The starting design was a nanobody set against a largely helical face of chemosensory protein 12 from Cimicomorpha. The structures and shifts in binding described here are computational predictions, not experimental observations.

Target sequence: MVWLLLCFLLFAAGRAEDMTQEDMEFYTRVFEEVDPDFILDNERILTSYLKCFYSEIECNAHAEVVKKSIPNVLATVCGRCSDKQKGIFKYSLNKFIPAHPKDWERILSIYDPTGEAWPKVKEFIES

Starting nanobody: QVQLVESGGGLVQPGGSLRLSCVASGFTLLEWLNADHGWFRQAPGKEREGLSLIEGLPPSSTSYSDSVKGRFTISRDNAKNTVYLQMNSLKPEDTAVYYCVAILKIDPGRYEYWGQGTQVTVSS

Backbone model:
């Protein structure tokens, strides 16, 4: 359990030497207290997250963690996610993609430039 | 239900300093991060005065009223769901009840949450 948390923290956030105990507690909350509809249903907030993912503006603390996780989440099809996080991932993309297809294409161009991840992700969210 | 609780008020001499805290409970992480957080005050017989605000959306700009700019500093600690107001160079005119506020602008609404207030008295 502790070993899995340490690996996850090193993967998703900054270096361990740069993180306080408070930062690690905040990071854990990010992965456990997520209502995707709060973001997806609020265009002002969603736009801020998308601009963060495009590196056009600063990210808030939650968006920064999400942004840093995108390459691995796509490449592994949420392979390091809990079952709850996989459910959130699947739900969120099935809502986001039909509503914002051009933004999805842009996310893929940045984070899956070879196109190798998308077919596997698509199969997962459609299952 | 969201609750805001101020602390740190009291009696202080002119020129002194106080640090107010506002602890929030009942917010989800995303509500906390995306709300604007701020401080207001109200002196006896006067209208409520906005003092300072941190915007929720990036770049999370801070703003101050002219009456406190340069003397007061707003900050927040996301891990503790707490907003602070550092008050320096206090004057008798700063005597008031100080309220923290959180303003959440989400579709379809706008939600305001207010604390009960903490008394600050600046007197020799």
């Amino acid at each position: 359990m502790v070993w899995l948390l340490l690996c996850f923290l090193l993967f998703a956030a900054g270096r361990a030497e740069d993180m306080t105990q408070e930062d690690m507690e905040f990071y854990t909350r990010v992965f456990e207290e997520v209502d995707p509809d709060f973001i997806l249903d609020n265009e002002r907030i969603l736009t801020s997250y998308l601009k963060c993912f495009y590196s056009e503006i600063e990210c808030n603390a939650h968006a920064e963690v999400v942004k840093k996780s995108i390459p691995n989440v796509l490449a592994t099809v949420c392979g390091r996610c809990s079952d709850k996080q996989k459910g959130i991932f699947k739900y969120s993309l099935n809502k986001f993609i039909p509503a914002h297809p051009k933004d999805w294409e842009r996310i893929l161009s940045i984070y899956d430039p070879t196109g190798e991840a998308w077919p596997k992700v698509k199969e997962f969210i459609e299952s | 239900q969201v609750q805001l609780v101020e602390s740190g008020g009291g009696l202080v001499q002119p020129g002194g300093s106080l640090r107010l805290s506002c602890v929030a409970s009942g917010f989800t992480l995303l509500e906390w991060l995306n709300a604007d957080h701020g401080w207001f005050r109200q002196a006896p017989g006067k209208e409520r005065e906005g003092l300072s605000l941190i915007e929720g959306l990036p770049p999370s700009s801070t703003s101050y009223s002219d009456s406190v700019k340069g003397r007061f500093t707003i900050s927040r600690d996301n891990a503790k769901n707490t907003v602070y107001l550092q008050m320096n160079s206090l004057k008798p005119e700063d005597t008031a009840v100080y309220y923290c506020v959180a303003i959440l602008k989400i579709d379809p609404g706008r939600y305001e949450y207010w604390g009960q207030g903490t008394q600050v008295t600046v007197s020799s």

Residues are numbered sequentially along each chain, not by an antibody scheme. In CDR1, L29, L30, E31, L33 and N34 covered a patch that included target F26, V30, F38, I45 and H62. CDR2 laid L57 against target R44 and I45, and P58 against target E58 and N60. CDR3 residues 104 to 107 met target F38, N42 and R44, while framework N78 and A79 rested on target F26 and E22.

## Variant 1: L57S

L57S, in CDR2, was computed to be favorable and became the running best. The leucine had lain against target R44 and I45, whereas the serine hydrogen-bonded to R44. A small polar group may have suited the arginine's surroundings better than a bulky hydrocarbon.

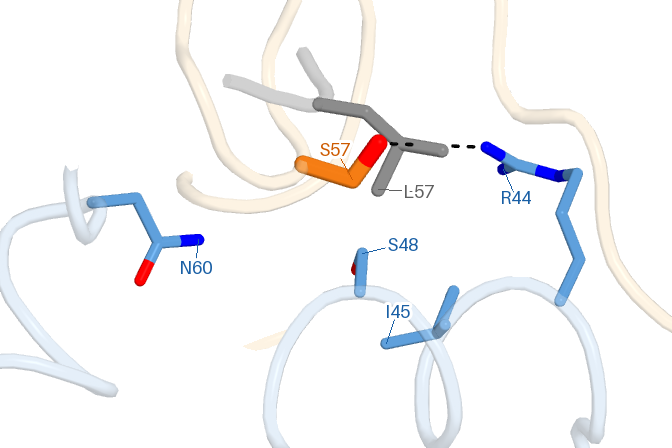
L57S, with the old side chain in gray, the new one in orange, and target R44, I45, S48 and N60 in blue. Here and below, any dashes link polar atoms that lie close in one sampled model; the description keeps to bonds found in a majority of the models.

## Variant 2: L30M and D107R

Predicted binding was weaker with L30M in CDR1 and D107R in CDR3. The methionine kept the leucine's contacts with target F38, I39 and H62 and also reached D35. Binder D107 had only grazed target D41 and N42, and the arginine made a backbone hydrogen bond to N42. These apparent gains did not explain the loss.

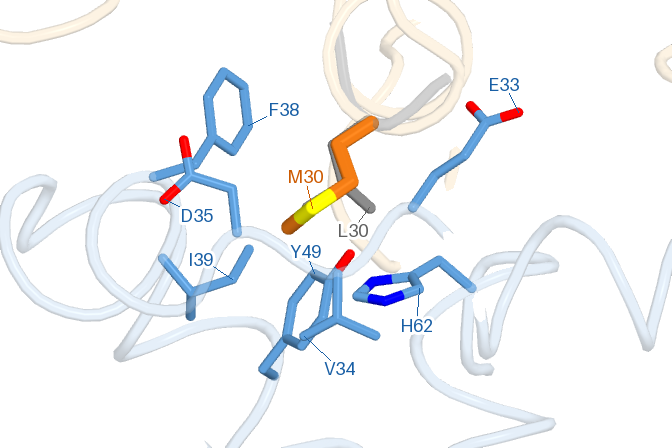
L30M among target residues including D35, F38, I39 and H62.

## Variant 3: S57Q and P58L

The CDR2 pair S57Q and P58L was computed to be strongly unfavorable. In the running best, S57 bonded to target R44, and P58 nestled against target S48, Y49, I57, C59 and N60. The variant could not be placed reliably. Two larger side chains may have crowded the loop, though neither could be blamed individually.

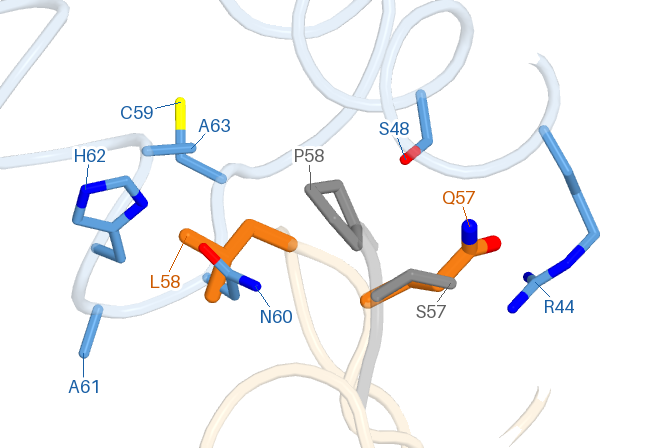
S57Q and P58L laid onto the earlier pose, near target R44, S48, C59 and N60.

## Variant 4: L29T

L29T, in CDR1, made predicted binding much weaker. The leucine had covered target F26, R29 and V30, and with threonine no dependable binding position emerged. This particular design seemed to rely on the leucine's packing.

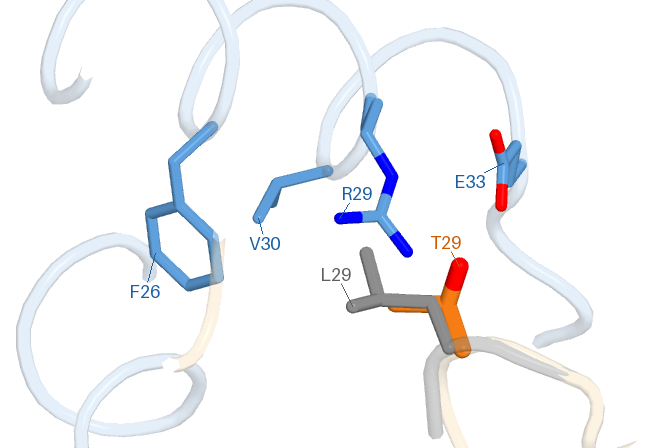
L29T overlaid on the earlier pose, with target F26, R29, V30 and E33.

## Variant 5: L29F and K105Q

With L29F in CDR1 and K105Q in CDR3, predicted binding was far weaker. The changes replaced the leucine on target F26, R29 and V30 and a lysine that lay against target R44 and shared a backbone hydrogen bond with it. The resulting complex was too uncertain for new contacts to be read.

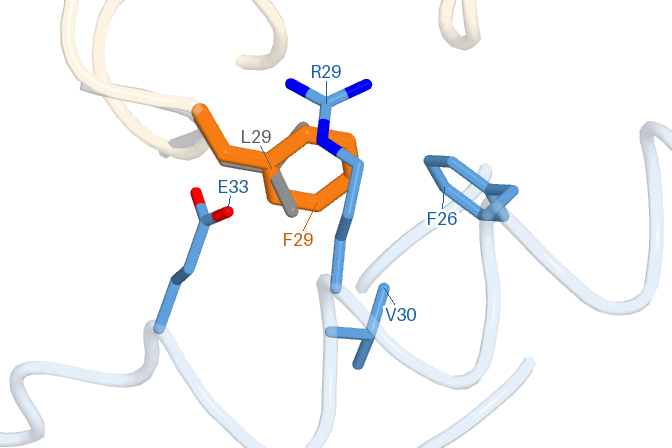
L29F superimposed on the earlier pose, beside target F26, R29, V30 and E33.

## Variant 6: P58G and K105D

Combining P58G with K105D was computed to be unfavorable. Glycine gave up the proline's broad packing and only brushed target E58. Nearby, binder G56 lost its backbone bond to target N60 and binder P59 left target I57, although binder S60 gained a hydrogen bond to target E58. The aspartate kept the lysine's contacts with target R44 without the like charge, so a loosened CDR2 seemed the likelier cause.

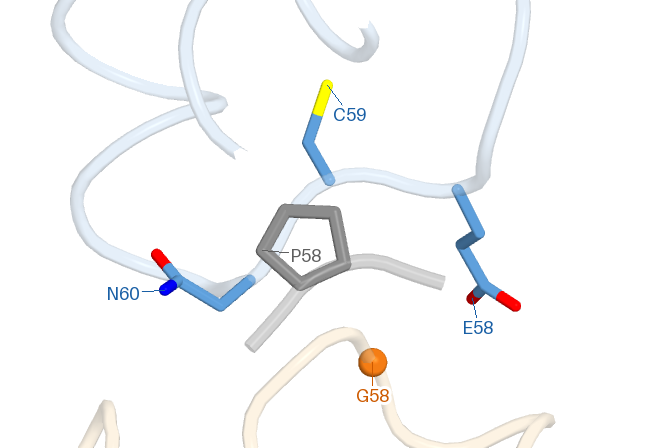
P58G near target E58, C59 and N60, with the old binder laid onto the new pose.

## Variant 7: K105Q

K105Q alone left predicted binding essentially unchanged and was not kept. Glutamine preserved the backbone bond to target R44 while shedding both the nearby like charge and the packing, effects that may have cancelled. This also pointed to L29F as the main liability in variant 5.

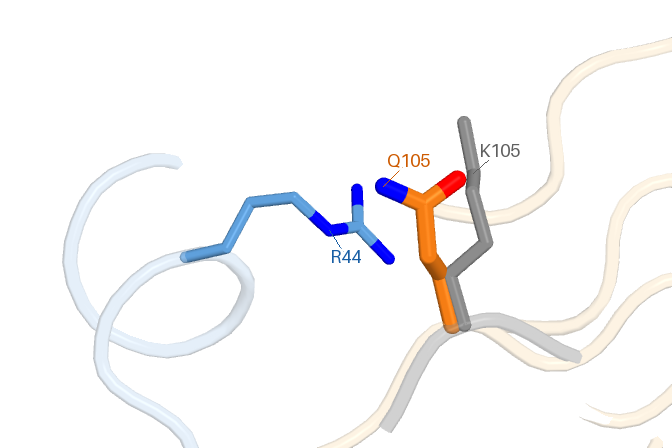
K105Q beside target R44.

## Variant 8: I106L and P108Q

Predicted binding became stronger with I106L and P108Q in CDR3, and both joined L57S in the running best. Leucine sat on target F38 and N42 as isoleucine had. Glutamine lightly touched target N42, where proline had made no lasting contact, and binder K105 lost its backbone bond to target R44. The contacts offered no clear explanation, nor a way to divide the credit.

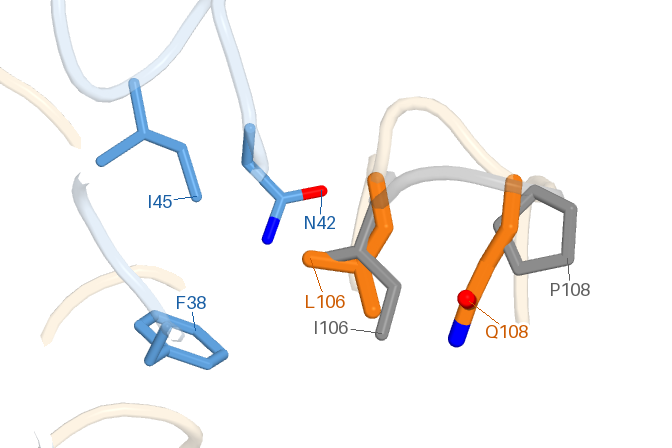
I106L and P108Q with target F38, N42 and I45.

## Variant 9: L29T

On the new running best, L29T was computed to be about neutral and was not retained. Leucine had rested on target F26, R29, V30 and E33, while threonine only skimmed V30 and E33. Binder K105 regained its backbone bond to target R44. The contrast with variant 4 suggested that the altered CDR3 had made the design less dependent on L29.

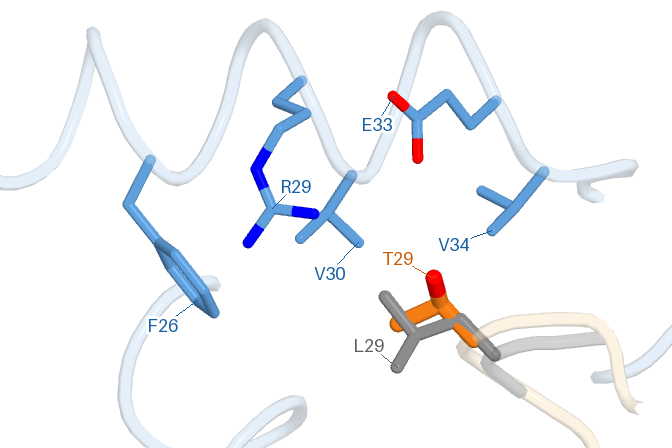
L29T near target F26, R29, V30, E33 and V34.

## Variant 10: N34F

N34F, in CDR1, gave weaker predicted binding. Asparagine had contacted target F38, I45 and Y49 and hydrogen-bonded to target Y49 and N60. Phenylalanine lay against target I45, S48 and Y49, with a backbone bond to R44. The binder shifted, pulling its L29 off target F26, R29 and V30. The ring could not replace the amide's bonds and probably needed too much room.

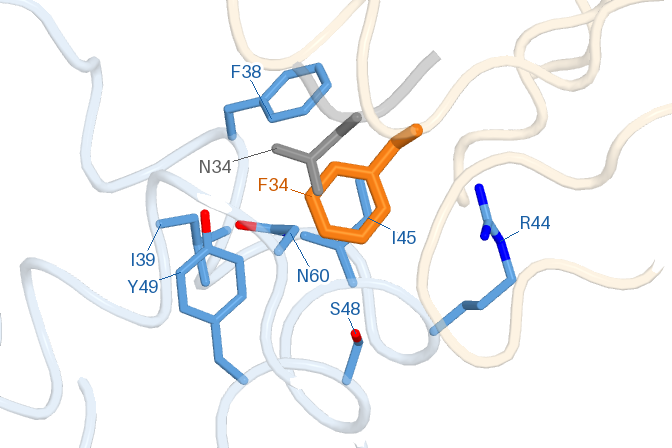
N34F among target F38, R44, I45, S48, Y49 and N60.

## Variant 11: L106T

The CDR3 change L106T was computed to be unfavorable. Threonine held on to target N42 but lost the leucine's contact with target F38, while binder L30 picked up target V34. Since both isoleucine and leucine had reached F38, the position appeared to need a hydrophobic side chain long enough to meet that ring.

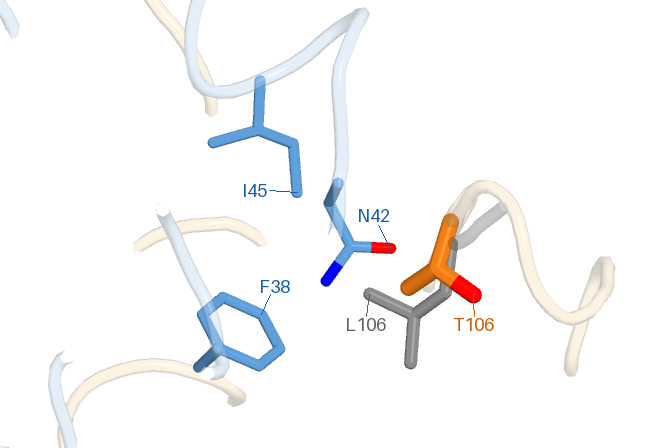
L106T with target F38, N42 and I45.

## Variant 12: L29T and P58S

Together, L29T and P58S made predicted binding stronger, and both were carried forward. Threonine traded the leucine's packing for a hydrogen bond to target E33. Serine covered less surface than proline but stayed against target I57 and bonded to the backbone of target E58.

Binder P59 moved from target I57 to N60, binder S60 bonded to target E58, and binder K105 settled against target R44, while framework K80 lost its salt bridge to target E22. L29T alone had been neutral, so the gain probably came from P58S or the combination, perhaps through the new hydrogen bonds.

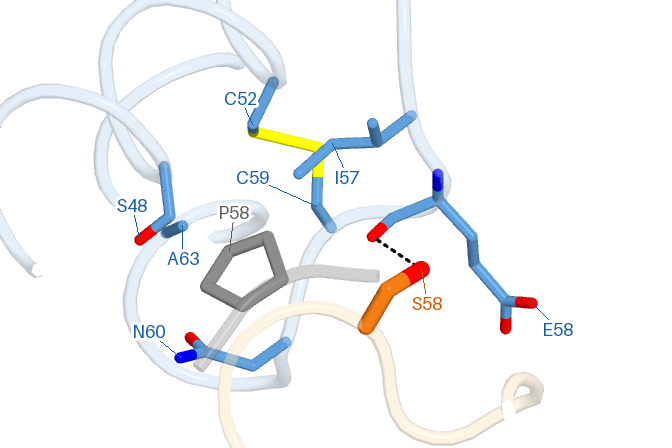
P58S beside target S48, C52, I57, E58, C59 and N60.

## Variant 13: N34F

Repeated on this running best, N34F was computed to be strongly unfavorable. Hydrogen bonds to target Y49 and N60 again gave way to packing on I45, S48 and Y49 and a backbone bond to R44. Binder L30 gained target I39, but binder L33 left target F26 and H62, and binder G56 lost its bond to target N60. In both backgrounds, the ring seemed to unsettle its neighbors.

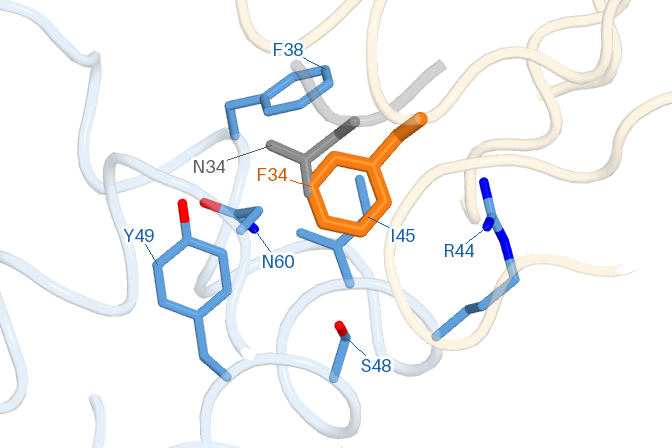
N34F with target F38, R44, I45, S48, Y49 and N60.

## Variant 14: L33V and S60I

Predicted binding was much weaker after L33V in CDR1 and S60I in CDR2. Valine touched target N60 instead of the F26 and H62 that leucine had reached. Isoleucine leaned on target C59 and N60, forfeiting the serine's hydrogen bond to target E58. Either loss could have mattered.

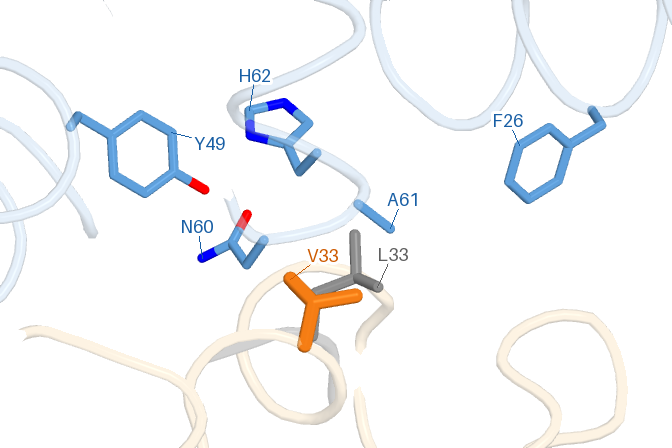
L33V near target F26, Y49, N60, A61 and H62.

## Variant 15: L30I and S60P

L30I with S60P was computed to be highly unfavorable. Isoleucine retained target F38 and H62 and added V34, while proline lay against target E58 without the serine's hydrogen bond. CDR2 also rearranged, its S58 meeting target S48 and its P59 moving from target N60 to I57. That made S60P the more obvious suspect, though it was not tested alone.

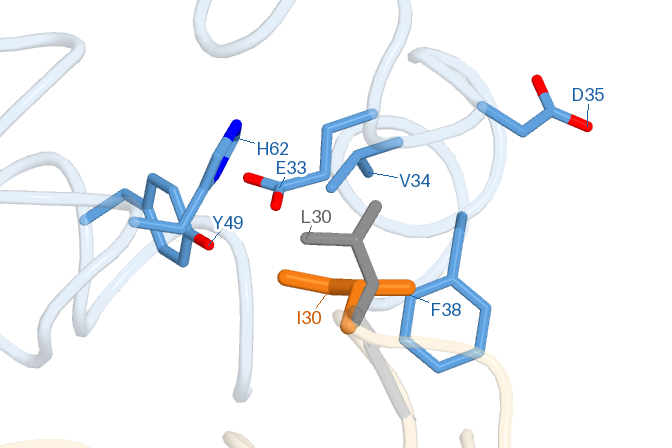
L30I among target residues including V34, F38 and H62.

## Variant 16: L33G and D107S

L33G and D107S left predicted binding far weaker. Glycine abandoned target F26 and H62 and scarcely reached N60. Framework N78 and A79 came away from target F26 and E22, although binder L30 gained target I39. Serine kept the backbone bond to target N42 but lost the aspartate's packing there, and bonded to the backbone of target D41 instead of E43. Removing the leucine plausibly cost a hydrophobic anchor, but D107S may have contributed.

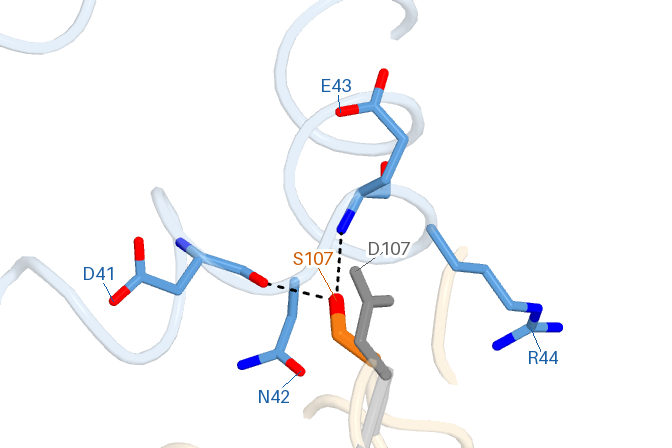
D107S with target D41, N42, E43 and R44.

## Variant 17: T28A and D107H

The pairing of T28A in CDR1 with D107H was computed to be unfavorable. Neither residue at binder position 28 engaged the target steadily. Histidine kept the backbone bond to target N42 but lost the aspartate's packing on it and the bond to the target E43 backbone, which seemed the likelier cost.

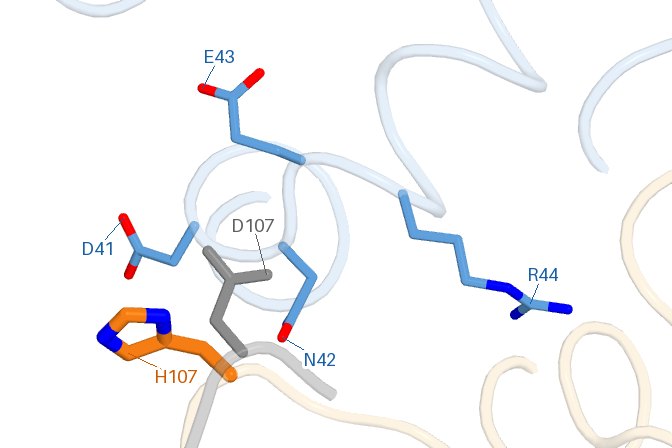
D107H beside target D41, N42, E43 and R44.

## Variant 18: T28Y and E31S

With T28Y and E31S in CDR1, predicted binding was much weaker. Binder E31 had lain on target F38, whereas T28 had no stable partner. No trustworthy arrangement emerged for the variant, so lost packing and added bulk both remained possible causes.

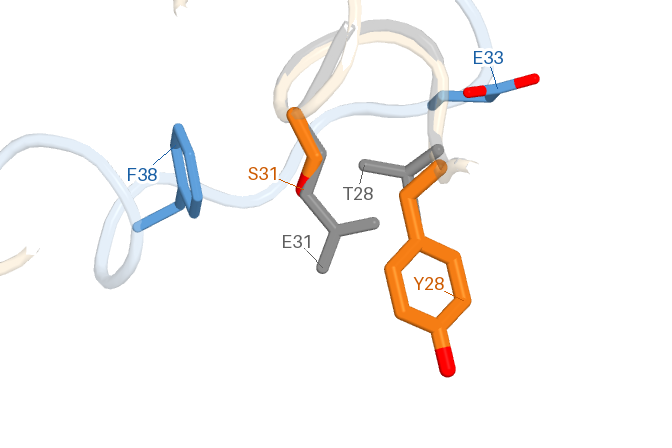
T28Y and E31S laid onto the earlier pose, with target E33 and F38.

## The overall best and what the target favored

Variant 12 was the overall best, carrying L29T, L57S, P58S, I106L and P108Q. Its predicted binding was far stronger than the starting design's, and its interface was modelled with confidence.

Final nanobody: QVQLVESGGGLVQPGGSLRLSCVASGFTTLEWLNADHGWFRQAPGKEREGLSLIEGSSPSSTSYSDSVKGRFTISRDNAKNTVYLQMNSLKPEDTAVYYCVAILKLDQGRYEYWGQGTQVTVSS

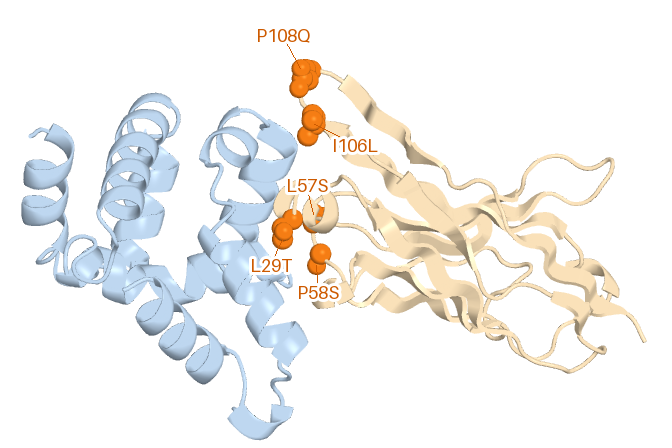
The whole final complex, with the target in pale blue, the binder in pale orange, and side chains that differ from the start as orange spheres.

The predictions favored hydrophobic cover for the target's exposed rings: binder L30 on target F38 and H62, binder L33 on target F26 and H62, and binder L106, joined by E31, on target F38. Beside this patch they favored compact hydrogen-bonding side chains. Binder N34 served target Y49 and N60, binder S58 and S60 engaged target E58, and binder D107 met target N42 and the E43 backbone. Serine was also preferred to leucine at binder position 57, although its bond to target R44 was absent from the final interface.

The predictions argued most directly against an aromatic ring at binder position 34 and a short polar residue at 106. Shrinking L33, enlarging 57 and 58 together, and replacing S60 or D107 also looked best avoided, though that evidence came from paired changes. Glutamine at 105 removed a like charge for no computed benefit. Position 29 depended on context: phenylalanine appeared poorly tolerated, while threonine was very costly early, neutral after the CDR3 changes, and part of a favorable pair with P58S.